User: The target is an immunity protein 35 domain-containing protein from Flavobacterium columnare, possibly just one domain of it, and the binder is a nanobody.

Target sequence: MLTDQEMLKVAERYLEKRKGTKTIDVIIEGIYKKPYGNIYSYQSKDYIDTGNFNKSLVGNAPFLVEKETGRVVQFSTSTILEEEIKAYENGTIGKSLDLYWYPDEDRFDYK

Starting nanobody: QVQLVESGGSLVQPGGSLRLSCAASGRTENLFAMGWFRQAPGKEREFVAAIHFIEDSTNYADSAKGRFTLSRDNTKNTVYLQMNSLKPDDTAVYYCAAYVFTFGPWNYGSERYWGQGTQVTVSS

Modelled complex:
């Protein structure tokens, strides 16, 4: 079982992995705790620096870090967050090629 | 829902120092950042510095780098702006800002709250 700090480090690694060579800096703006792990929301640093909502990111849906394994689950922007959470909890979350990220292997997968 | 109380604004000579403080109260459980903006007469409000609580990092405007230091008292939801080597161009009303995140069934996102401002005047 990962601690909150261990899950946060996985979240930070995931964001850096997704960033790749891009220059847009992000920060974590919120943590929604669940019994099975923590859901992280993130936003551009420029939004904080300017306060202008027009500088906020688009397509930056939250992601879950699972407490038991540290596996990352990327929620979709195709519906509201509450429906994505329900789908995850019910085992009906929609598949995509990068739905999961396995931090120990640094590997994306759909299952 | 978040109240911000600034203090420490004063008249000071060029080259002097001031320490501003801002205490957040109310619904602060999802407070993830605090910072300072300033507004001189006839100018737009501009960013000075912010501290981000989750990653524990700070960011400064170019005009503040090397002269100003932002710090936090974790036990009191309070941030401090230490301003050194003050110049007449630093004369402004300094506003505290706080950022609160909300998860909800229909919406998630952040809100920014402002203090009433504290006047800093740098003059002979």
């Amino acid at each position: 079982m990962l601690t909150d700090q261990e899950m946060l480090k996985v979240a930070e690694r995931y964001l850096e992995k997704r960033k790749g060579t891009k220059t847009i800096d992000v920060i974590i703006e919120g943590i929604y705790k669940k019994p099975y792990g923590n859901i992280y929301s993130y936003q551009s640093k420029d939004y904080i620096d300017t306060g202008n909502f027009n500088k906020s990111l688009v397509g930056n849906a939250p992601f879950l870090v699972e407490k038991e394994t540290g596996r990352v689950v990327q929620f979709s922007t195709s519906t509201i967050l509450e429906e994505e959470i329900k789908a995850y909890e019910n085992g009906t979350i929609g598949k995509s090629l990068d739905l999961y990220w396995y931090p120990d292997e640094d590997r994306f997968d759909y299952k | 829902q978040v109240q911000l109380v600034e203090s420490g604004g004063s008249l000071v000579q060029p080259g002097g120092s001031l320490r501003l403080s801002c205490a957040a109260s109310g619904r602060t459980e999802n407070l993830f950042a605090m910072g300072w903006f300033r507004q001189a007469p006839g100018k737009e409000r501009e960013f000075v510095a912010a501290i981000h609580f989750i990653e524990d990092s700070t960011n400064y405007a170019d005009s503040a780098k090397g002269r100003f230091t932002l710090s936090r008292d974790n036990t009191k939801n309070t941030v401090y702006l230490q301003m050194n080597s003050l110049k007449p161009d630093d004369t402004a009303v300094y506003y505290c800002a706080a950022y609160v995140f909300t998860f909800g069934p229909w919406n998630y996102g952040s809100e920014r709250y402002w203090g009433q401002g504290t006047q800093v005047t740098v003059s002979s």

Where does the nanobody sit?

Expert: It covers the target's strand residues I27 to Y32 and S41, the helical stretch from Y47 to T50, and nearby L8, P62 and L81, using all three CDRs and some framework. Numbering is sequential along each chain, not an antibody scheme. Every structure and outcome here is a computed prediction, not a laboratory measurement.

User: What does F103W do in the nanobody's CDR3?

Expert: The modelled interface improves. Phenylalanine lies against the target's G30, I31, Y32 and L81; tryptophan keeps these and also reaches S41 and P62. Its larger ring probably fills this patch better. The mutant becomes the working design.

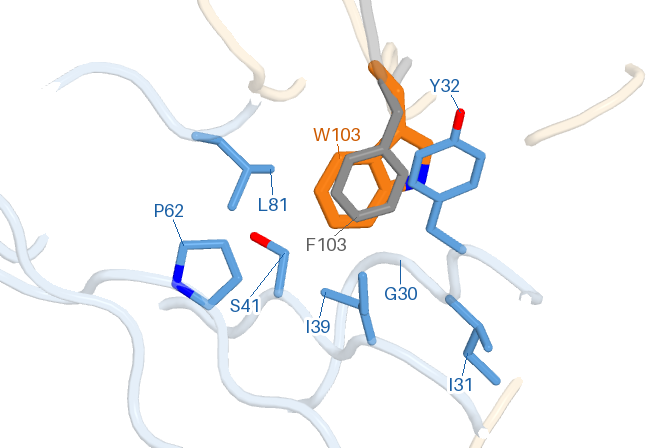
F103W beside target G30, Y32, S41, P62 and L81, with the old side chain gray, the new one orange and target residues blue. Throughout, dashed lines are the polar contacts of just the one model drawn; the text goes by what most predictions agree on, which may be fewer bonds.

User: And F101T, in the same loop?

Expert: The modelled interface deteriorates sharply. F101 covers the target's E29, G30 and S41, whereas the threonine mutant cannot be placed reliably. Glycine leaves the strand's backbone exposed, and a broad ring likely suits that surface better than a short polar group.

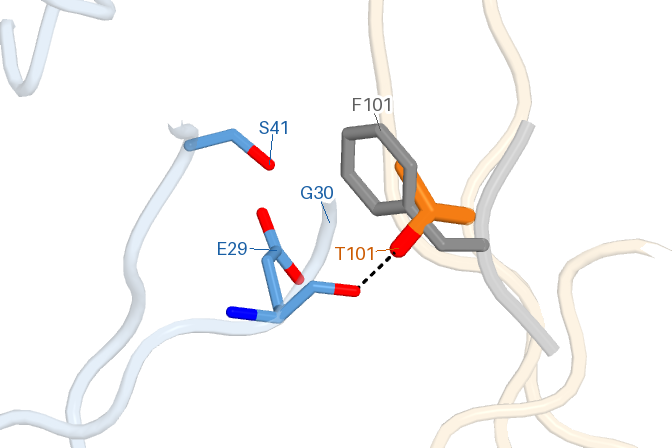
F101T with target E29, G30 and S41.

User: What about reversing a CDR3 charge with R112E?

Expert: It makes the modelled interface deteriorate. Arginine rests against the target's G51, while glutamate hydrogen-bonds to Y47, and the nanobody's Y99, S110 and W114 pick up contacts. Those gains don't explain the result, though extra negative charge may be unwelcome at this acidic site. R112 stays.

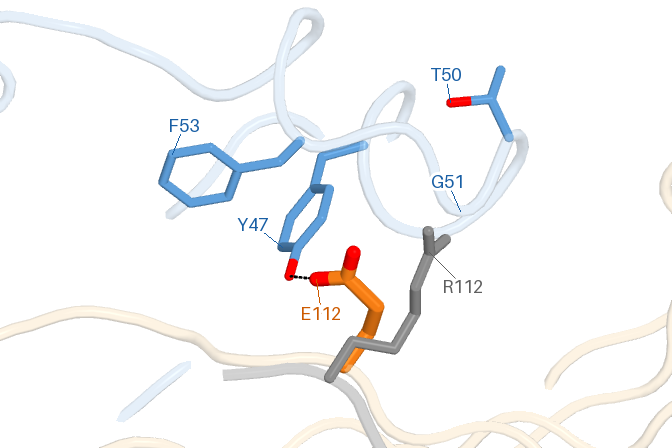
R112E near target Y47, T50 and G51.

User: How does I54K fare in CDR2?

Expert: The modelled interface deteriorates greatly, leaving no dependable pose. Isoleucine nestles among the target's L8, I28, E29 and I31. Burying a charge in this mostly hydrophobic spot is probably costly, even with E29 nearby.

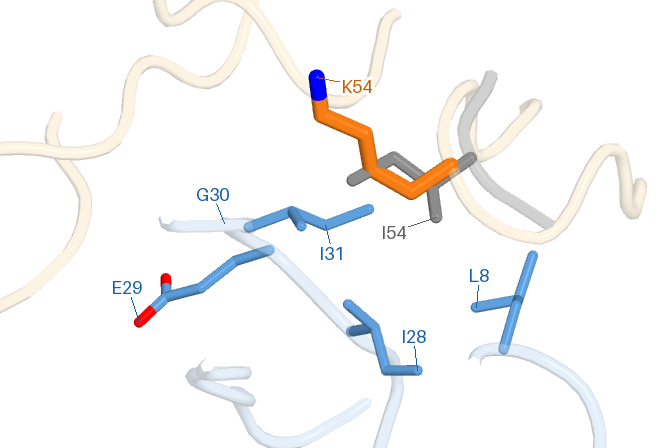
I54K among target L8, I28, E29 and I31.

User: What happens with I54N+W103F+Y108F?

Expert: Together they make the modelled interface deteriorate severely, and the docking becomes uncertain. Position 54 turns polar, 103 returns to the smaller ring, and CDR3's Y108, which lies against the target's P62 and L81, loses its hydroxyl. Their separate effects can't be untangled.

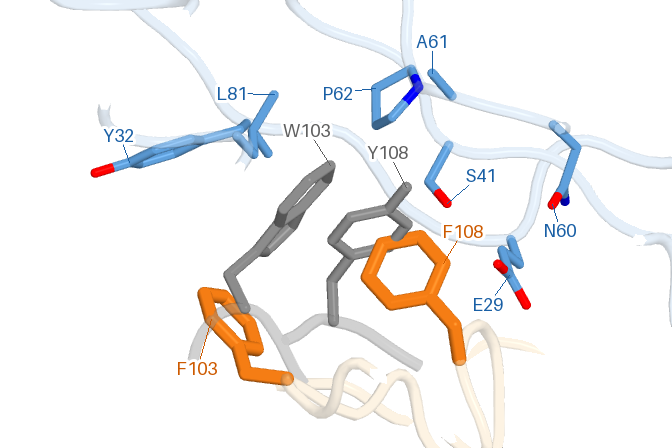
W103F and Y108F, laid onto the earlier pose, near target Y32, S41, P62 and L81.

User: And Y99F, near the start of CDR3?

Expert: The modelled interface deteriorates sharply. Tyrosine touches the target's I48 and hydrogen-bonds to its backbone. Phenylalanine cannot make that bond, but with no trustworthy pose for the mutant, the cause remains open.

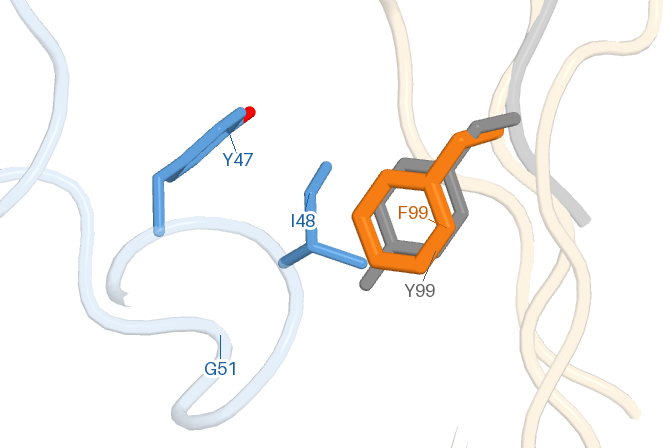
Y99F beside target Y47, I48 and G51.

User: What comes of Y99T+W103F+S110V?

Expert: The modelled interface deteriorates heavily, with no convincing placement. The side chains facing the target's I48 and Y32 both shrink, and CDR3's S110, which only grazes the target's E29 and Y47, turns nonpolar. Lost packing is plausible, but no single substitution can be blamed.

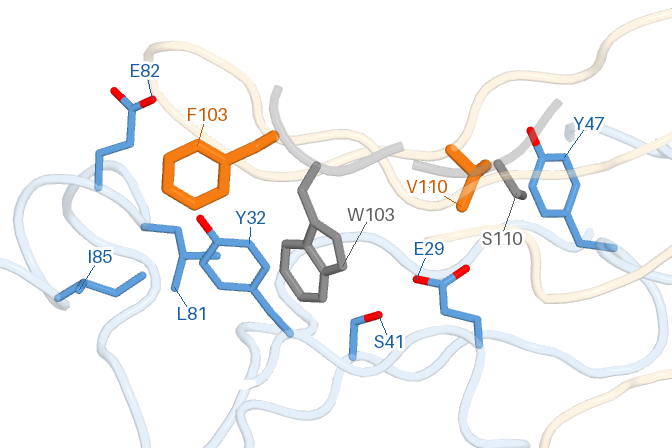
W103F and S110V near target E29, Y32, Y47 and L81.

User: What does H52Y do in CDR2?

Expert: The modelled interface holds about steady. Histidine touches the target's I27 and I28, bonding to the I28 backbone. Tyrosine keeps I27, reaches K45 and hydrogen-bonds to D49 instead. It looks like an even trade, and the working design retains histidine.

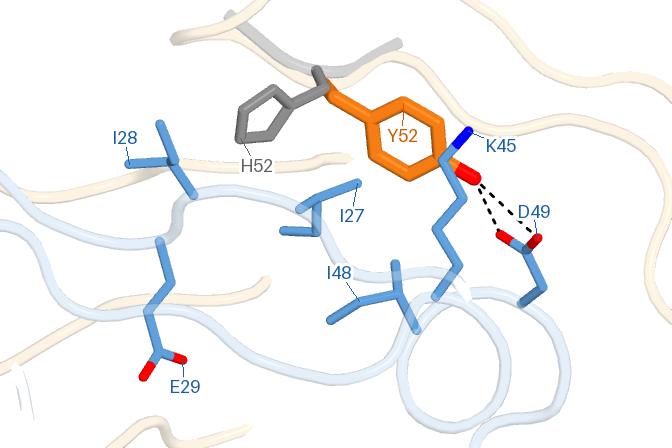
H52Y with target I27, I28, K45 and D49.

User: How about E55Q+T102E+E111K?

Expert: With these, the modelled interface improves. CDR2's E55 sits close to the target's E12, like charge against like. Glutamine is neutral and donates hydrogen bonds, and it bonds to both E12 and the I28 backbone. The nanobody's S110 also gains a bond to the target's E29. CDR3 positions 102 and 111 make no lasting target contact before or after, so relieved repulsion is a plausible explanation, though E55Q isn't tested alone. All three enter the working design.

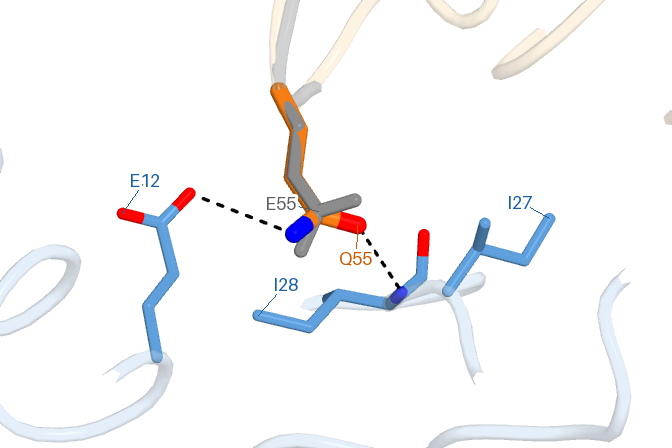
E55Q beside target E12, I27 and I28.

User: What is the effect of I54T?

Expert: The modelled interface deteriorates. Threonine touches the target's I28 and bonds to its backbone, but loses isoleucine's contacts with E29 and I31. The nanobody's N59 also settles against the target's D49. These gains apparently don't repay the lost hydrophobic coverage, so I54 stays.

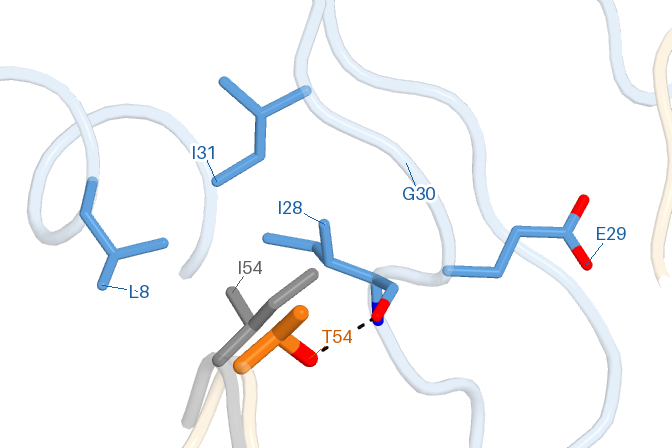
I54T with target L8, I28, E29 and I31.

User: And H52W+Y108S+S110I?

Expert: The modelled interface deteriorates sharply. W52 spreads over the target's I27, K45, I48 and D49, but lacks the bond histidine now makes to D49. S108 lets go of the target's P62 and L81, and I110 exchanges the E29 hydrogen bond for contact with E29, Q43 and Y47. Any of these losses could outweigh the added packing.

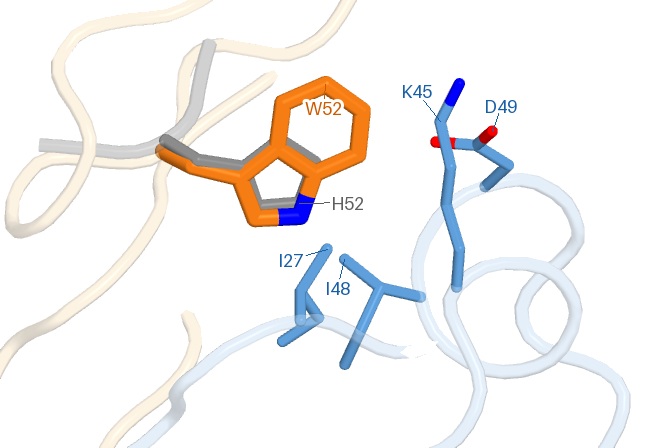
H52W against target I27, K45, I48 and D49.

User: What does Y99M do?

Expert: The modelled interface improves. Methionine keeps contact with the target's I48 while giving up tyrosine's backbone bond. The nanobody's R112 now bonds to the backbone of the target's Y47 and I48, and H52 reaches the target's K45. So tyrosine's hydroxyl is dispensable here. A flexible chain may leave room for R112 in a way phenylalanine's rigid ring does not, although Y99F is made on an earlier design. M99 joins the working design.

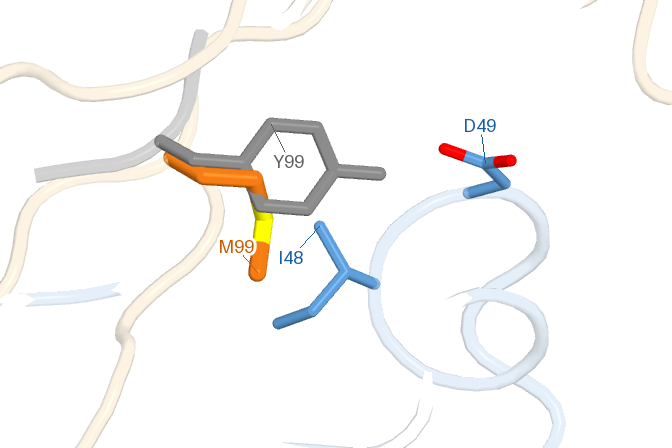
Y99M next to target I48 and D49.

User: What about Y108N?

Expert: The modelled interface deteriorates greatly. Tyrosine lies against the target's P62 and L81, whereas asparagine meets T77 in a shifted pose, and the nanobody's Q55 loses its packing against the target's E12. The ring seems to help hold the whole nanobody in position.

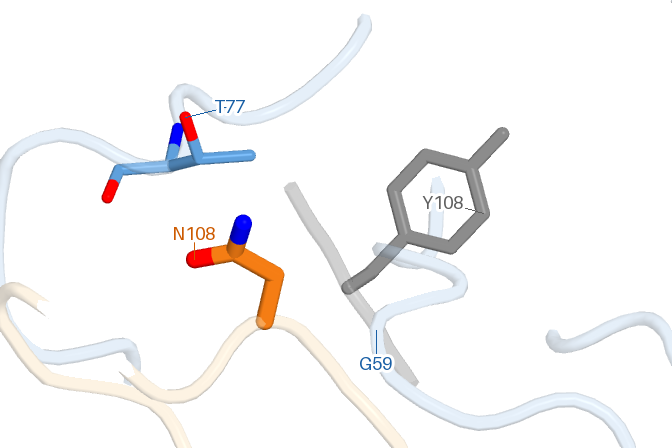
Y108N near target G59 and T77, with the old binder laid onto the new pose.

User: How does F101Q turn out?

Expert: The modelled interface deteriorates severely. The ring over the target's E29, G30 and S41 is gone, and no reliable pose emerges. Glutamine is longer than threonine yet fares similarly, suggesting that a flat hydrophobic face matters more than reach.

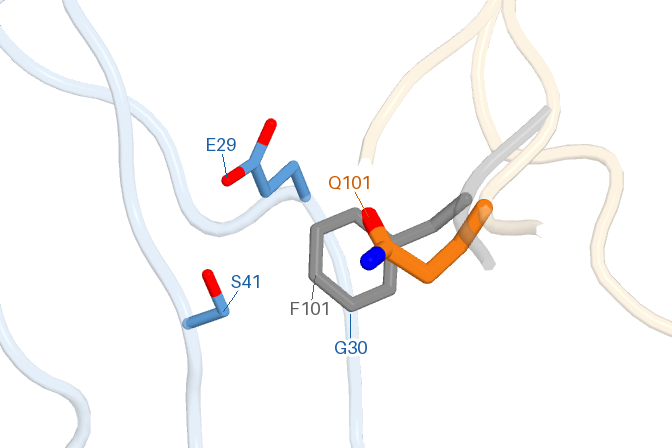
F101Q, laid onto the earlier pose, with target E29, G30 and S41.

User: And F32K, in CDR1?

Expert: It makes the modelled interface deteriorate sharply. Phenylalanine spans the target's E29 and I48. Lysine could in principle pair with E29, but the mutant has no credible placement, perhaps because a charged chain covers I48 poorly.

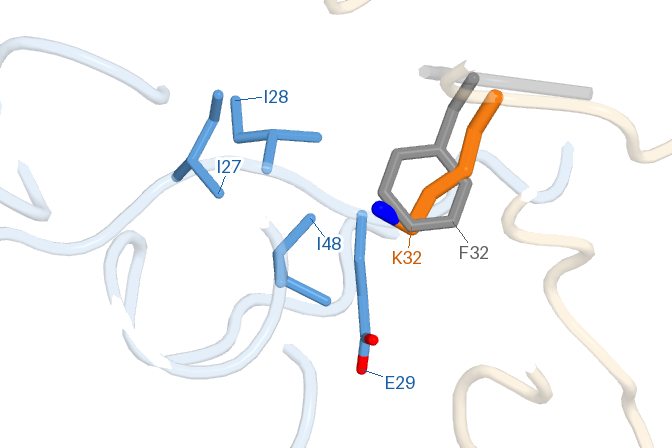
F32K near target I27, E29 and I48.

User: What about F32L?

Expert: The modelled interface deteriorates by a wide margin, even though leucine still touches the target's E29 and I48. The nanobody's H52 and N59 lose the target's K45, and H52 trades its D49 bond for the I28 backbone, while framework-adjacent A50 meets D49. The ring may support CDR2's arrangement, but the contacts don't fully explain so large a drop.

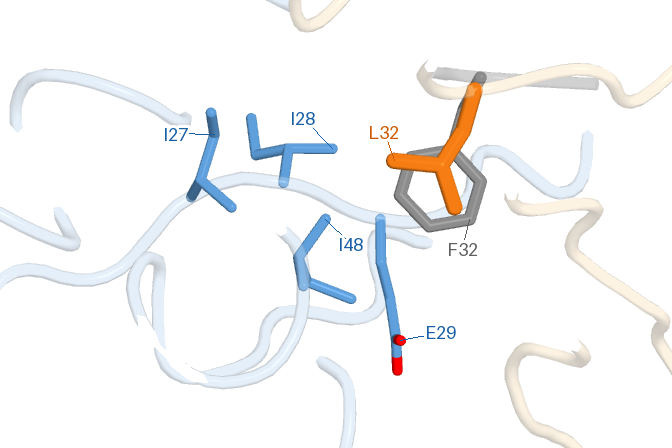
F32L with target I27, E29 and I48.

User: What happens with H52Y+N59E+F101Y?

Expert: The modelled interface deteriorates sharply. Y52 keeps the target's I27 and the D49 bond but loses K45. In CDR2, E59 forms a salt bridge with the target's K45, but replaces asparagine's bond to D49 with a nearby like charge. Y101 keeps its packing and adds a bond to the target's S41. Elsewhere, the nanobody's F37 loses the target's T50, and Q55 loses E12. Repulsion from D49 is a suspect, but the substitutions aren't separated on this design.

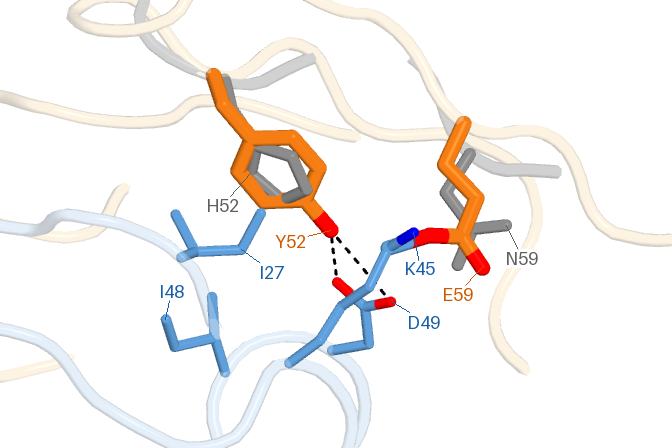
H52Y and N59E near target I27, K45, I48 and D49.

User: Which design comes out best overall?

Expert: It is the working design carrying E55Q+Y99M+T102E+F103W+E111K. Its modelled interface improves greatly on the starting one and is confidently predicted.

Final sequence: QVQLVESGGSLVQPGGSLRLSCAASGRTENLFAMGWFRQAPGKEREFVAAIHFIQDSTNYADSAKGRFTLSRDNTKNTVYLQMNSLKPDDTAVYYCAAMVFEWGPWNYGSKRYWGQGTQVTVSS

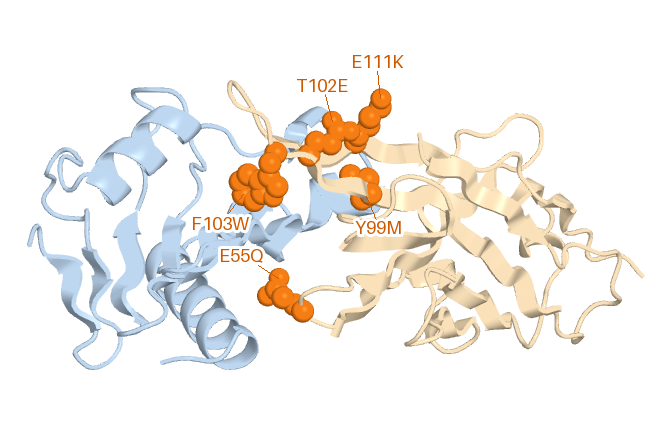
The final complex, with the target pale blue, the nanobody pale orange and side chains that differ from the start as orange spheres.

User: So what does this target want from a binder?

Expert: The predictions favor broad rings on its exposed strands and the neighboring hydrophobic patch: binder F101 over target G30 and S41, W103 across G30 to Y32 and L81, Y108 against P62 and L81, and F32 between E29 and I48. They also favor aliphatic side chains, with binder I54 beside target L8, I28 and I31, and flexible M99 against I48. Framework F37 and F47 cover the target's D49 and T50.

Around this core, the favored design offers hydrogen-bond donors: binder Q55 to target E12, H52 and N59 to D49, S110 to E29, and R112 to the Y47 and I48 backbone. Tyrosine at 52 looks tolerable on its own.

The predictions argue against replacing the core rings with smaller or polar groups, putting a polar or charged residue at 54 or glutamate at 112, and probably placing acids beside the target's E12 or D49. An extra hydrogen bond or salt bridge is not expected to strengthen binding if it costs that hydrophobic fit.